Q: A phenylalanine sits on a helical face of the cell division inhibitor SulA from Gammaproteobacteria, among greasy and basic side chains. How does this 77-residue minibinder meet it?

Target: MSQVDQAAGLRRWAETQAPPRQAATTGSPSRVLVTLGLPRGAEADVTPVGEALMRWHEQGQRWVGDPATWRIVALSVNSPHFSTLASQQTRWALWVGDDPDGFRRGYAILKRMVQQGGPRRLLLVHPTLPSRAGLLDNLQQAAALFLGVQLLVIAPPKSRRACP

Starting binder: SLKDYKDYSGILKDKNGKVYLYSKKKKELVEVTKEEAKEVFEKLLEEGFDDFDEENSTKEEIKNKKKYLEENKDLFQ

The two are predicted to dock like this:
Amino acid sequence: MSQVDQAAGLRRWAETQAPPRQAATTGSPSRVLVTLGLPRGAEADVTPVGEALMRWHEQGQRWVGDPATWRIVALSVNSPHFSTLASQQTRWALWVGDDPDGFRRGYAILKRMVQQGGPRRLLLVHPTLPSRAGLLDNLQQAAALFLGVQLLVIAPPKSRRACP
Amino acid sequence: SLKDYKDYSGILKDKNGKVYLYSKKKKELVEVTKEEAKEVFEKLLEEGFDDFDEENSTKEEIKNKKKYLEENKDLFQ
């Protein structure tokens, strides 16, 4: 049941984004992903988020679609524009880095986000963290229990596909 | 409030939604409010214990917790 709940939640999140066919009809990126937690806030390098989307696409996560159609917007949770973007944008992510403070920083960002009426569902984006899987589970559980925030976590593939 | 926050390890929720912290000194779960659990969690997090069970506990404390949870597993599964 919990596996089915996670898969259904991710599919609903992907389906509330305009279908990929709408993205294909525009000359500009049609899917905005507002990303909290990147270093340097609005001036952040968003490349790592794009790399995570590409990895998921290559792993068969069809909801990603063409990674180039995403417009990744870095935002500080302290931005004066936060409330405006929260009223306008439906797709949000939290970046959690692999540094020792990443978990604590991620939780603090979510706490501040909730205080400002932010989204209640976010995609969790991170570098490869094989030694920290339990930590991400703890963050997901704490966000849900204490903050009322659902973090969508992409499960690593169980088996590798040799097919391109 | 739970001022001896380092005595506690992990946050557990049973099938009925009741929230617990494991007390290392008492070697048992203590039912707490969600607000109490949040306070303990955030205090430990501020001190850098983001791996709740392993970095705040000795090997014997981890063993005692594991034994307790096995003996009470029907509450959480």

A: Every structure and outcome here is a computed prediction, not a measurement. That phenylalanine is SulA's F146, and the binder surrounds it with I11, K34, A37, K38 and F41. The last four lie on the binder's first helix, which continues past the target's F103, R104, Y107 and K111. Each mutant is built on the baseline, the best design so far, and compared with it.

Q: Should I expect L45F to leave binding intact, or change it?

A: Change it, for the worse, the prediction says. The binder's L45, on the first helix, nestles against the target's F103, R104 and Y107. The mutant cannot be placed reliably, so its contacts are unknown. Phenylalanine is also hydrophobic, but its rigid ring may fit this spot poorly.

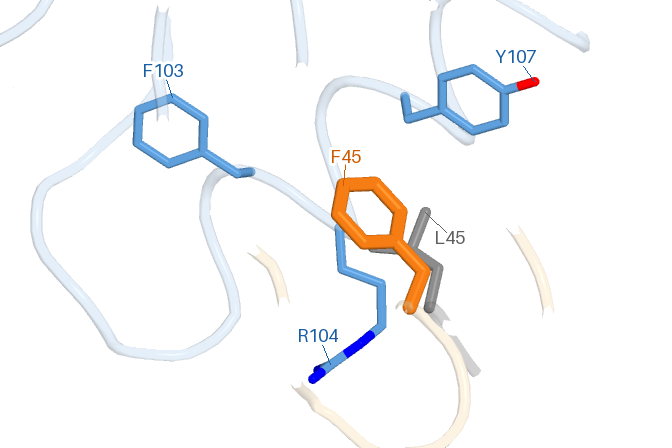
L45F beside the target's F103, R104 and Y107, with the old side chain gray, the new one orange and target residues blue. Only one of the repeated predictions is pictured each time, with dashes for its possible hydrogen bonds; some don't hold up in repeat predictions, and the text doesn't count them.

Q: Is A37Q/F41I/E42I/L45W worth synthesizing for tighter binding?

A: No, it is predicted to bind far worse, and no trustworthy pose emerges. All four mutations fall on the contact helix. The binder gives up F41's ring, which touches the target's F103, Y107, A142 and F146, and E42's polar bonds, while positions 37 and 45 grow bulkier. Any of these could be responsible.

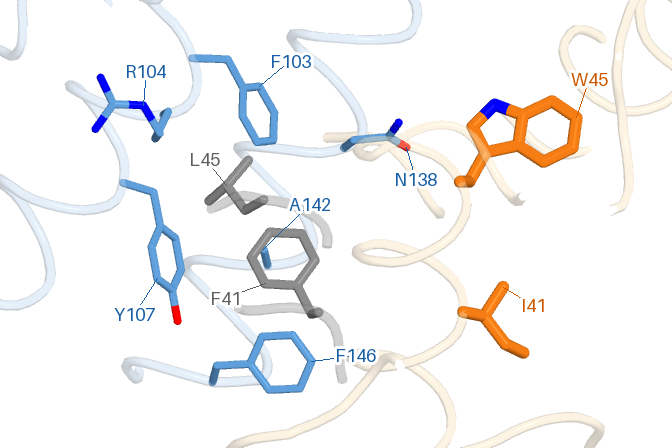
L45W and F41I, laid onto the baseline pose, near the target's F103, R104, Y107 and F146.

Q: Does E42D bring stronger binding than the baseline?

A: No, predicted binding weakens. The binder's E42 lies against the target's Y107, hydrogen-bonds to it and forms a salt bridge with K111. With aspartate, the docking becomes uncertain. The charge is the same but the side chain is one carbon shorter, which suggests that reach matters.

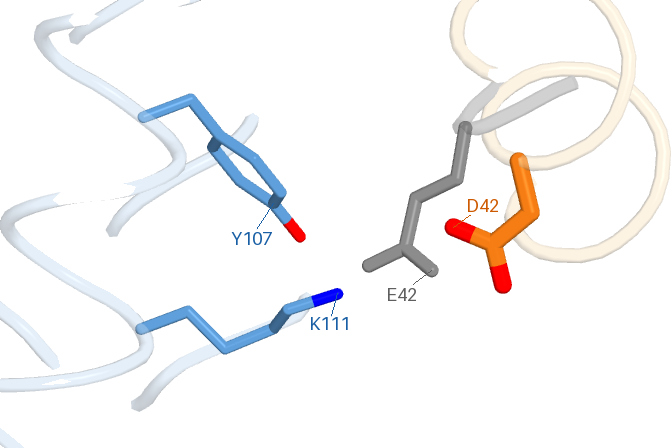
E42D with the target's Y107 and K111.

Q: Would K26S/D51I/D53N/S57M change binding?

A: Yes, greatly for the better in the prediction, and this mutant becomes the baseline. All four are loop positions. Binder residues 26 and 57 stay clear of SulA, 51 loses a faint touch on the target's L135, and N53 just brushes N138. Elsewhere, the binder's D50 gains a hydrogen bond to N138 and E42 now also rests against K111. Removing two aspartates may help the loop settle, but no single mutation can be credited.

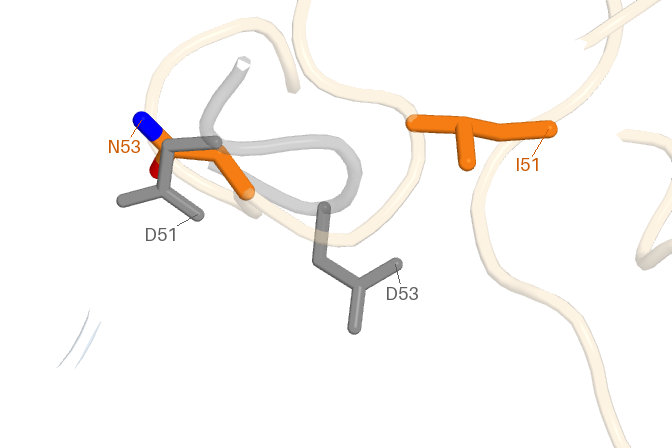
D51I and D53N, with the old binder laid onto the new pose and no target residue close enough to draw.

Q: Is K38Y worth making?

A: No, its predicted binding is much poorer. The binder's K38 leans on the target's F146, probably through the hydrocarbon part of its side chain. With tyrosine there is no dependable pose. A stiff ring may fail to fit where a flexible chain can bend around F146.

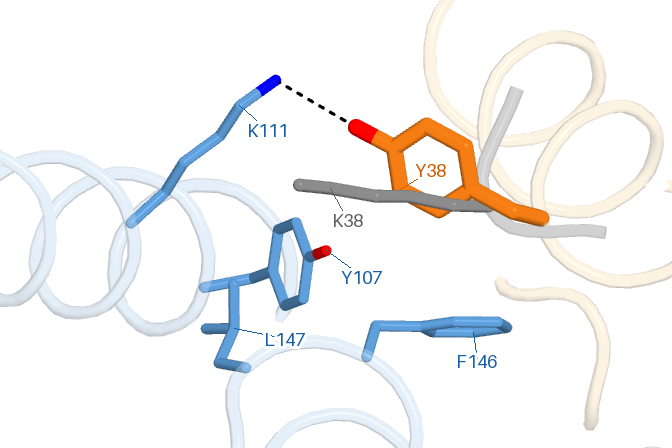
K38Y with the target's Y107, K111, F146 and L147.

Q: Does F52M strengthen binding?

A: No, predicted binding matches the baseline, which keeps F52. This binder loop residue lies against the target's N138 and Q141. Methionine holds both and also reaches A142, so a flexible hydrophobic chain seems able to stand in for the ring.

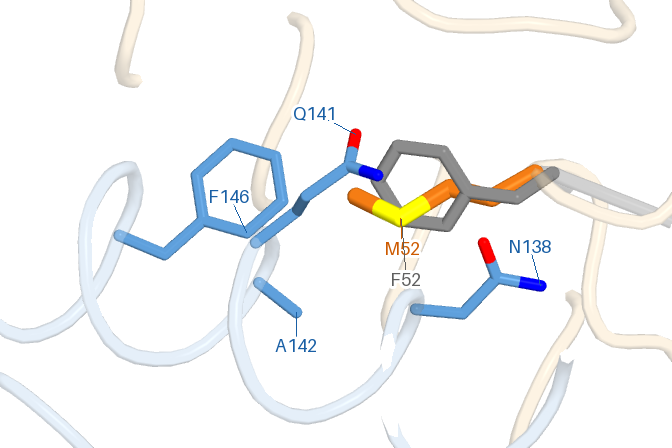
F52M with the target's N138, Q141, A142 and F146.

Q: What should I expect from K13W/K34Y/E42W/F52N?

A: A large drop in predicted binding, with no clear placement on SulA. In the baseline, the binder's K13, on the first strand, and K34 both touch the target's L145, and both become bulky aromatics. Tryptophan at 42 cannot form the salt bridge to K111, and position 52 turns small and polar. Their effects cannot be separated.

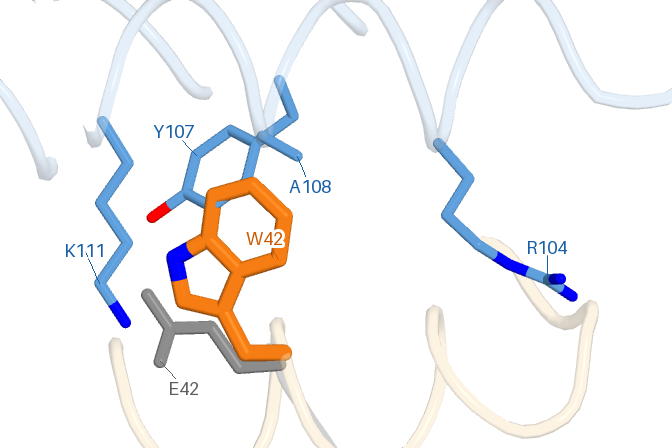
E42W, laid onto the baseline pose, with the target's R104, Y107, A108 and K111.

Q: Would A37G/L45D/G48A/D50I merit synthesis?

A: No, it is expected to bind far worse, and its position is unresolved. Aspartate at binder position 45 puts a charge where leucine meets the target's F103 and Y107, a likely cost even with R104 nearby. A37G removes the methyl touching F146, D50I gives up the side chain's ability to hydrogen-bond to N138, and G48A alters a loop residue grazing R104. Each could contribute.

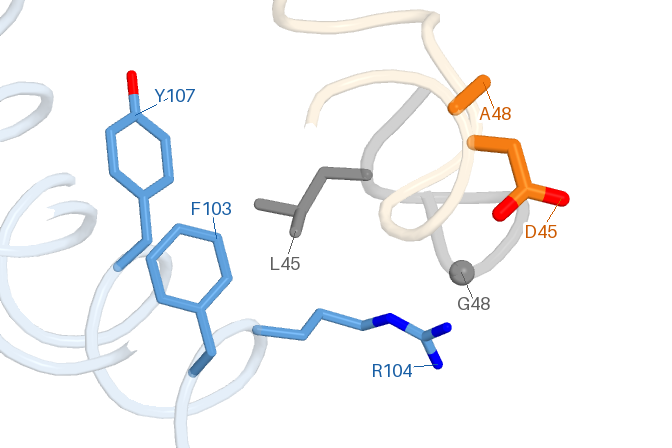
L45D and G48A, laid onto the baseline pose, with the target's F103, R104 and Y107.

Q: Does D74E tighten binding?

A: No, the computed binding is about the same, so D74 stays. Neither acid makes lasting contact with SulA from this loop near the binder's end. The binder's K34 picks up a contact with the target's F146, without apparent benefit.

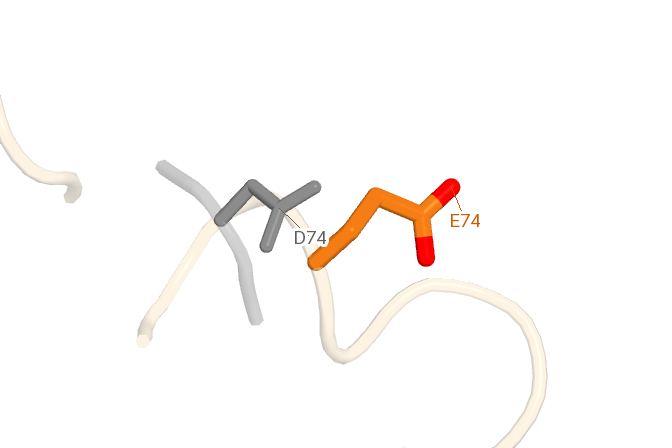
D74E, with no target residue close enough to draw.

Q: Should S9G leave binding intact?

A: Yes, essentially intact in the prediction, and S9 is retained. This position on the binder's first strand stays off the target with either residue. The binder's F52 gains a contact with the target's F146, again to no clear effect.

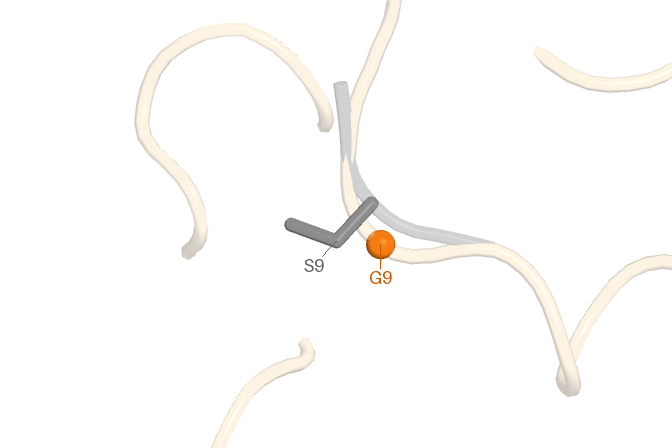
S9G, with no target residue within drawing range.

Q: Is A37E/F41H/E42R/F52M a candidate for tighter binding?

A: No, predicted binding falls sharply and the pose is uncertain. F52M is tolerated alone, so suspicion falls on the helix mutations. They put a charge beside the target's F146, a more polar ring between F103 and F146, and a positive arginine facing the positive K111.

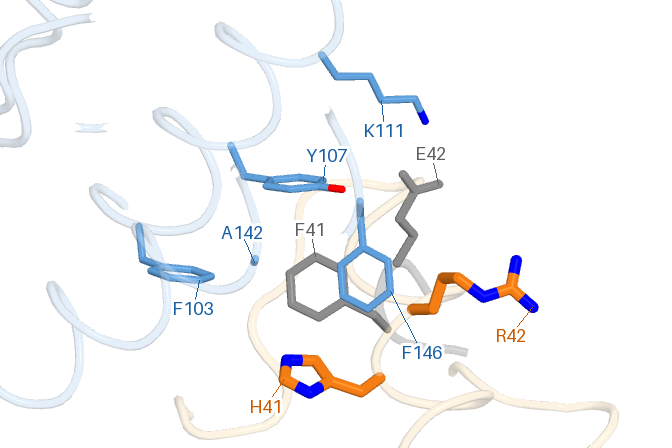
F41H and E42R with the target's F103, Y107, K111, A142 and F146.

Q: Does G10F give stronger binding than the baseline?

A: Yes, much stronger by prediction, and it joins the baseline. Neither residue at this strand position holds a contact with SulA. The binder's K34 and F52 gain contacts with the target's F146, while I11 largely loses its own. Those gains also appear separately in neutral mutants, so they hardly explain the result. Phenylalanine suits strands better than glycine does and may steady the binder's fold.

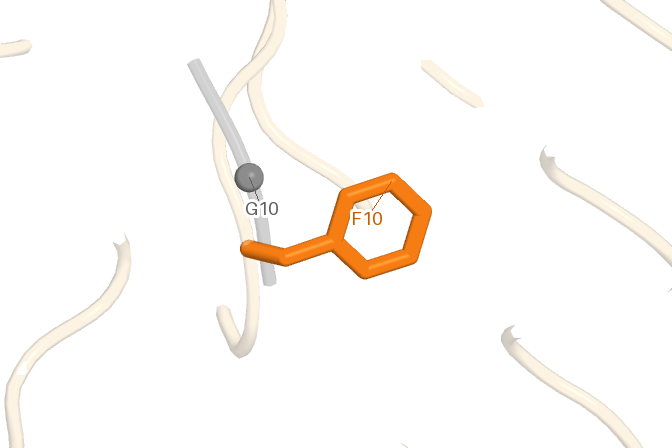
G10F, with no target residue near enough to show.

Q: Would I11F/K13R/K38M/E46D alter binding?

A: Yes, it is predicted to be far weaker. The binder's F11 and R13 press on the target's L145, which their predecessors only skim. M38 still meets F146, and D46, like E46, only grazes R104. These contacts do not account for the loss.

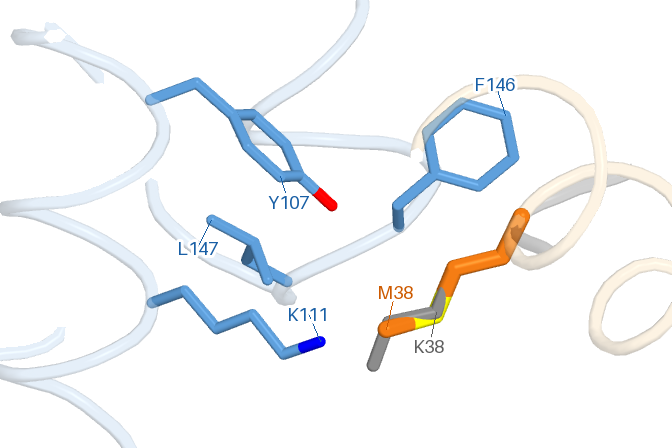
K38M with the target's Y107, K111, F146 and L147.

Q: Is I11P worth synthesizing?

A: No, it is expected to bind much worse. Proline sits more firmly against the target's L145 and F146 than the binder's I11 does, but K34 loses its contact with F146. Proline lacks a backbone amide hydrogen and often distorts strands, which may outweigh the closer packing.

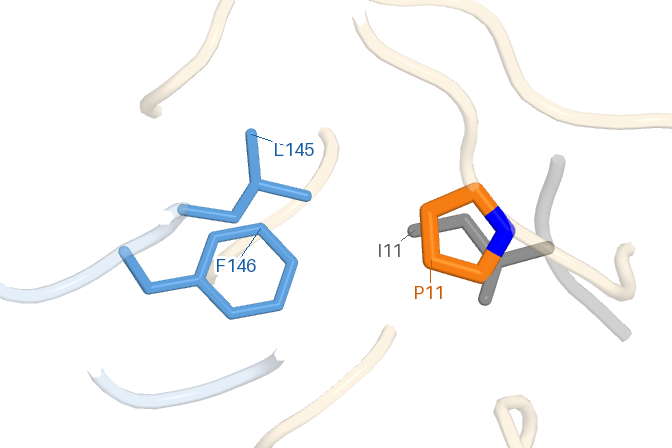
I11P with the target's L145 and F146.

Q: Does S26K/I51K/N53D/M57S improve on the baseline?

A: No, modelled binding weakens greatly. This restores three of the binder's starting residues and puts lysine at 51. The binder shifts: D53 forms a salt bridge with the target's R132 and I11 regains F146, but F52 leaves Q141, A142 and F146. The new ion pair apparently cannot compensate. The result supports the earlier loop mutations as a group, without singling one out.

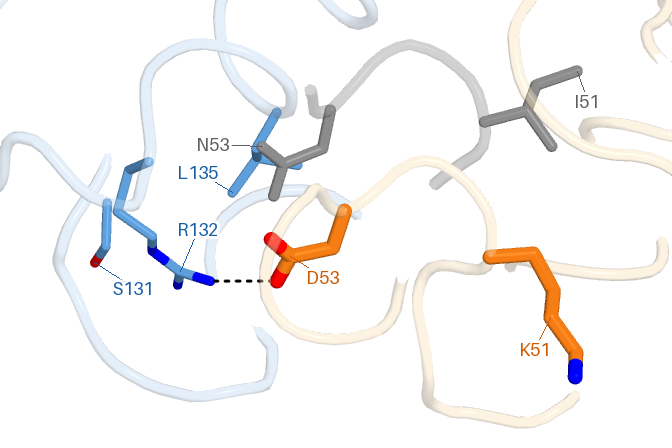
N53D and I51K near the target's S131, R132 and L135, with the old binder laid onto the new pose.

Q: Should I expect A37I/D50W/F52L/N53L to change binding?

A: Yes, much for the worse in the prediction, with no convincing pose. The binder's small A37, against the target's F146, and D50, against F103, both grow and may crowd the interface. Leucine replaces the F52 ring that spans N138, Q141, A142 and F146, and N53 loses its polar group near N138. The cause could be any or several.

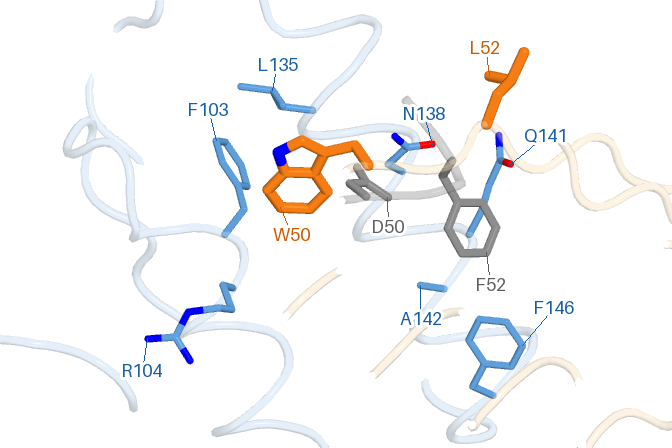
F52L and D50W with target residues including F103, N138, Q141 and F146.

Q: Would I11M/F41Q/E42S/L45M be worth making?

A: No, predicted binding is far poorer, and the binder finds no settled position. Glutamine makes binder position 41 polar amid the target's aromatic rings, and serine at 42 is uncharged and probably too short to reach Y107. The methionines at 11 and 45 are milder swaps, but their share is unknown.

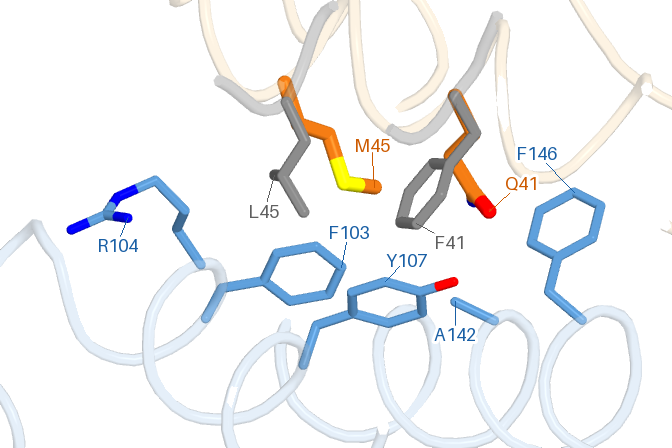
L45M and F41Q, laid onto the baseline pose, with the target's F103, R104, Y107, A142 and F146.

Q: Which design comes out best overall?

A: The one carrying G10F/K26S/D51I/D53N/S57M. It is predicted to bind far better than the start, with a confidently modelled interface.

Final binder: SLKDYKDYSFILKDKNGKVYLYSKKSKELVEVTKEEAKEVFEKLLEEGFDIFNEENMTKEEIKNKKKYLEENKDLFQ

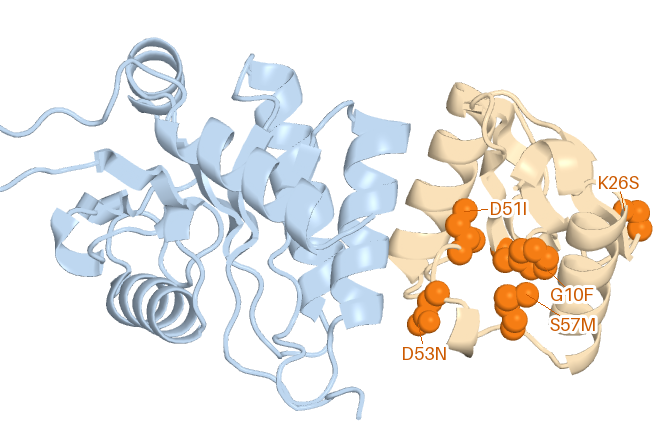
The final complex, with the target pale blue, the binder pale orange and side chains that differ from the start as orange spheres.

Q: What does SulA want from a binder?

A: The predictions favor a helix laid across the target's F103, Y107 and F146. On the binder, that means an aromatic F41 in the middle, leucine at 45, and a glutamate at 42 long enough to reach Y107 and K111. Small A37 and flexible K34 and K38 surround F146, while V19 and K34 cover L145. The support for F41, A37 and K34 is indirect, since they change only in combination.

In the following loop, D50 rests on the target's F103, and position 52 suits phenylalanine or, in the earlier baseline, methionine. The gains come from positions that scarcely touch SulA: F10 and the group S26, I51, N53 and M57. The predictions disfavor aromatic rings at 38 or 45, a shorter acid at 42, proline at 11, and several simultaneous changes to the contact helix.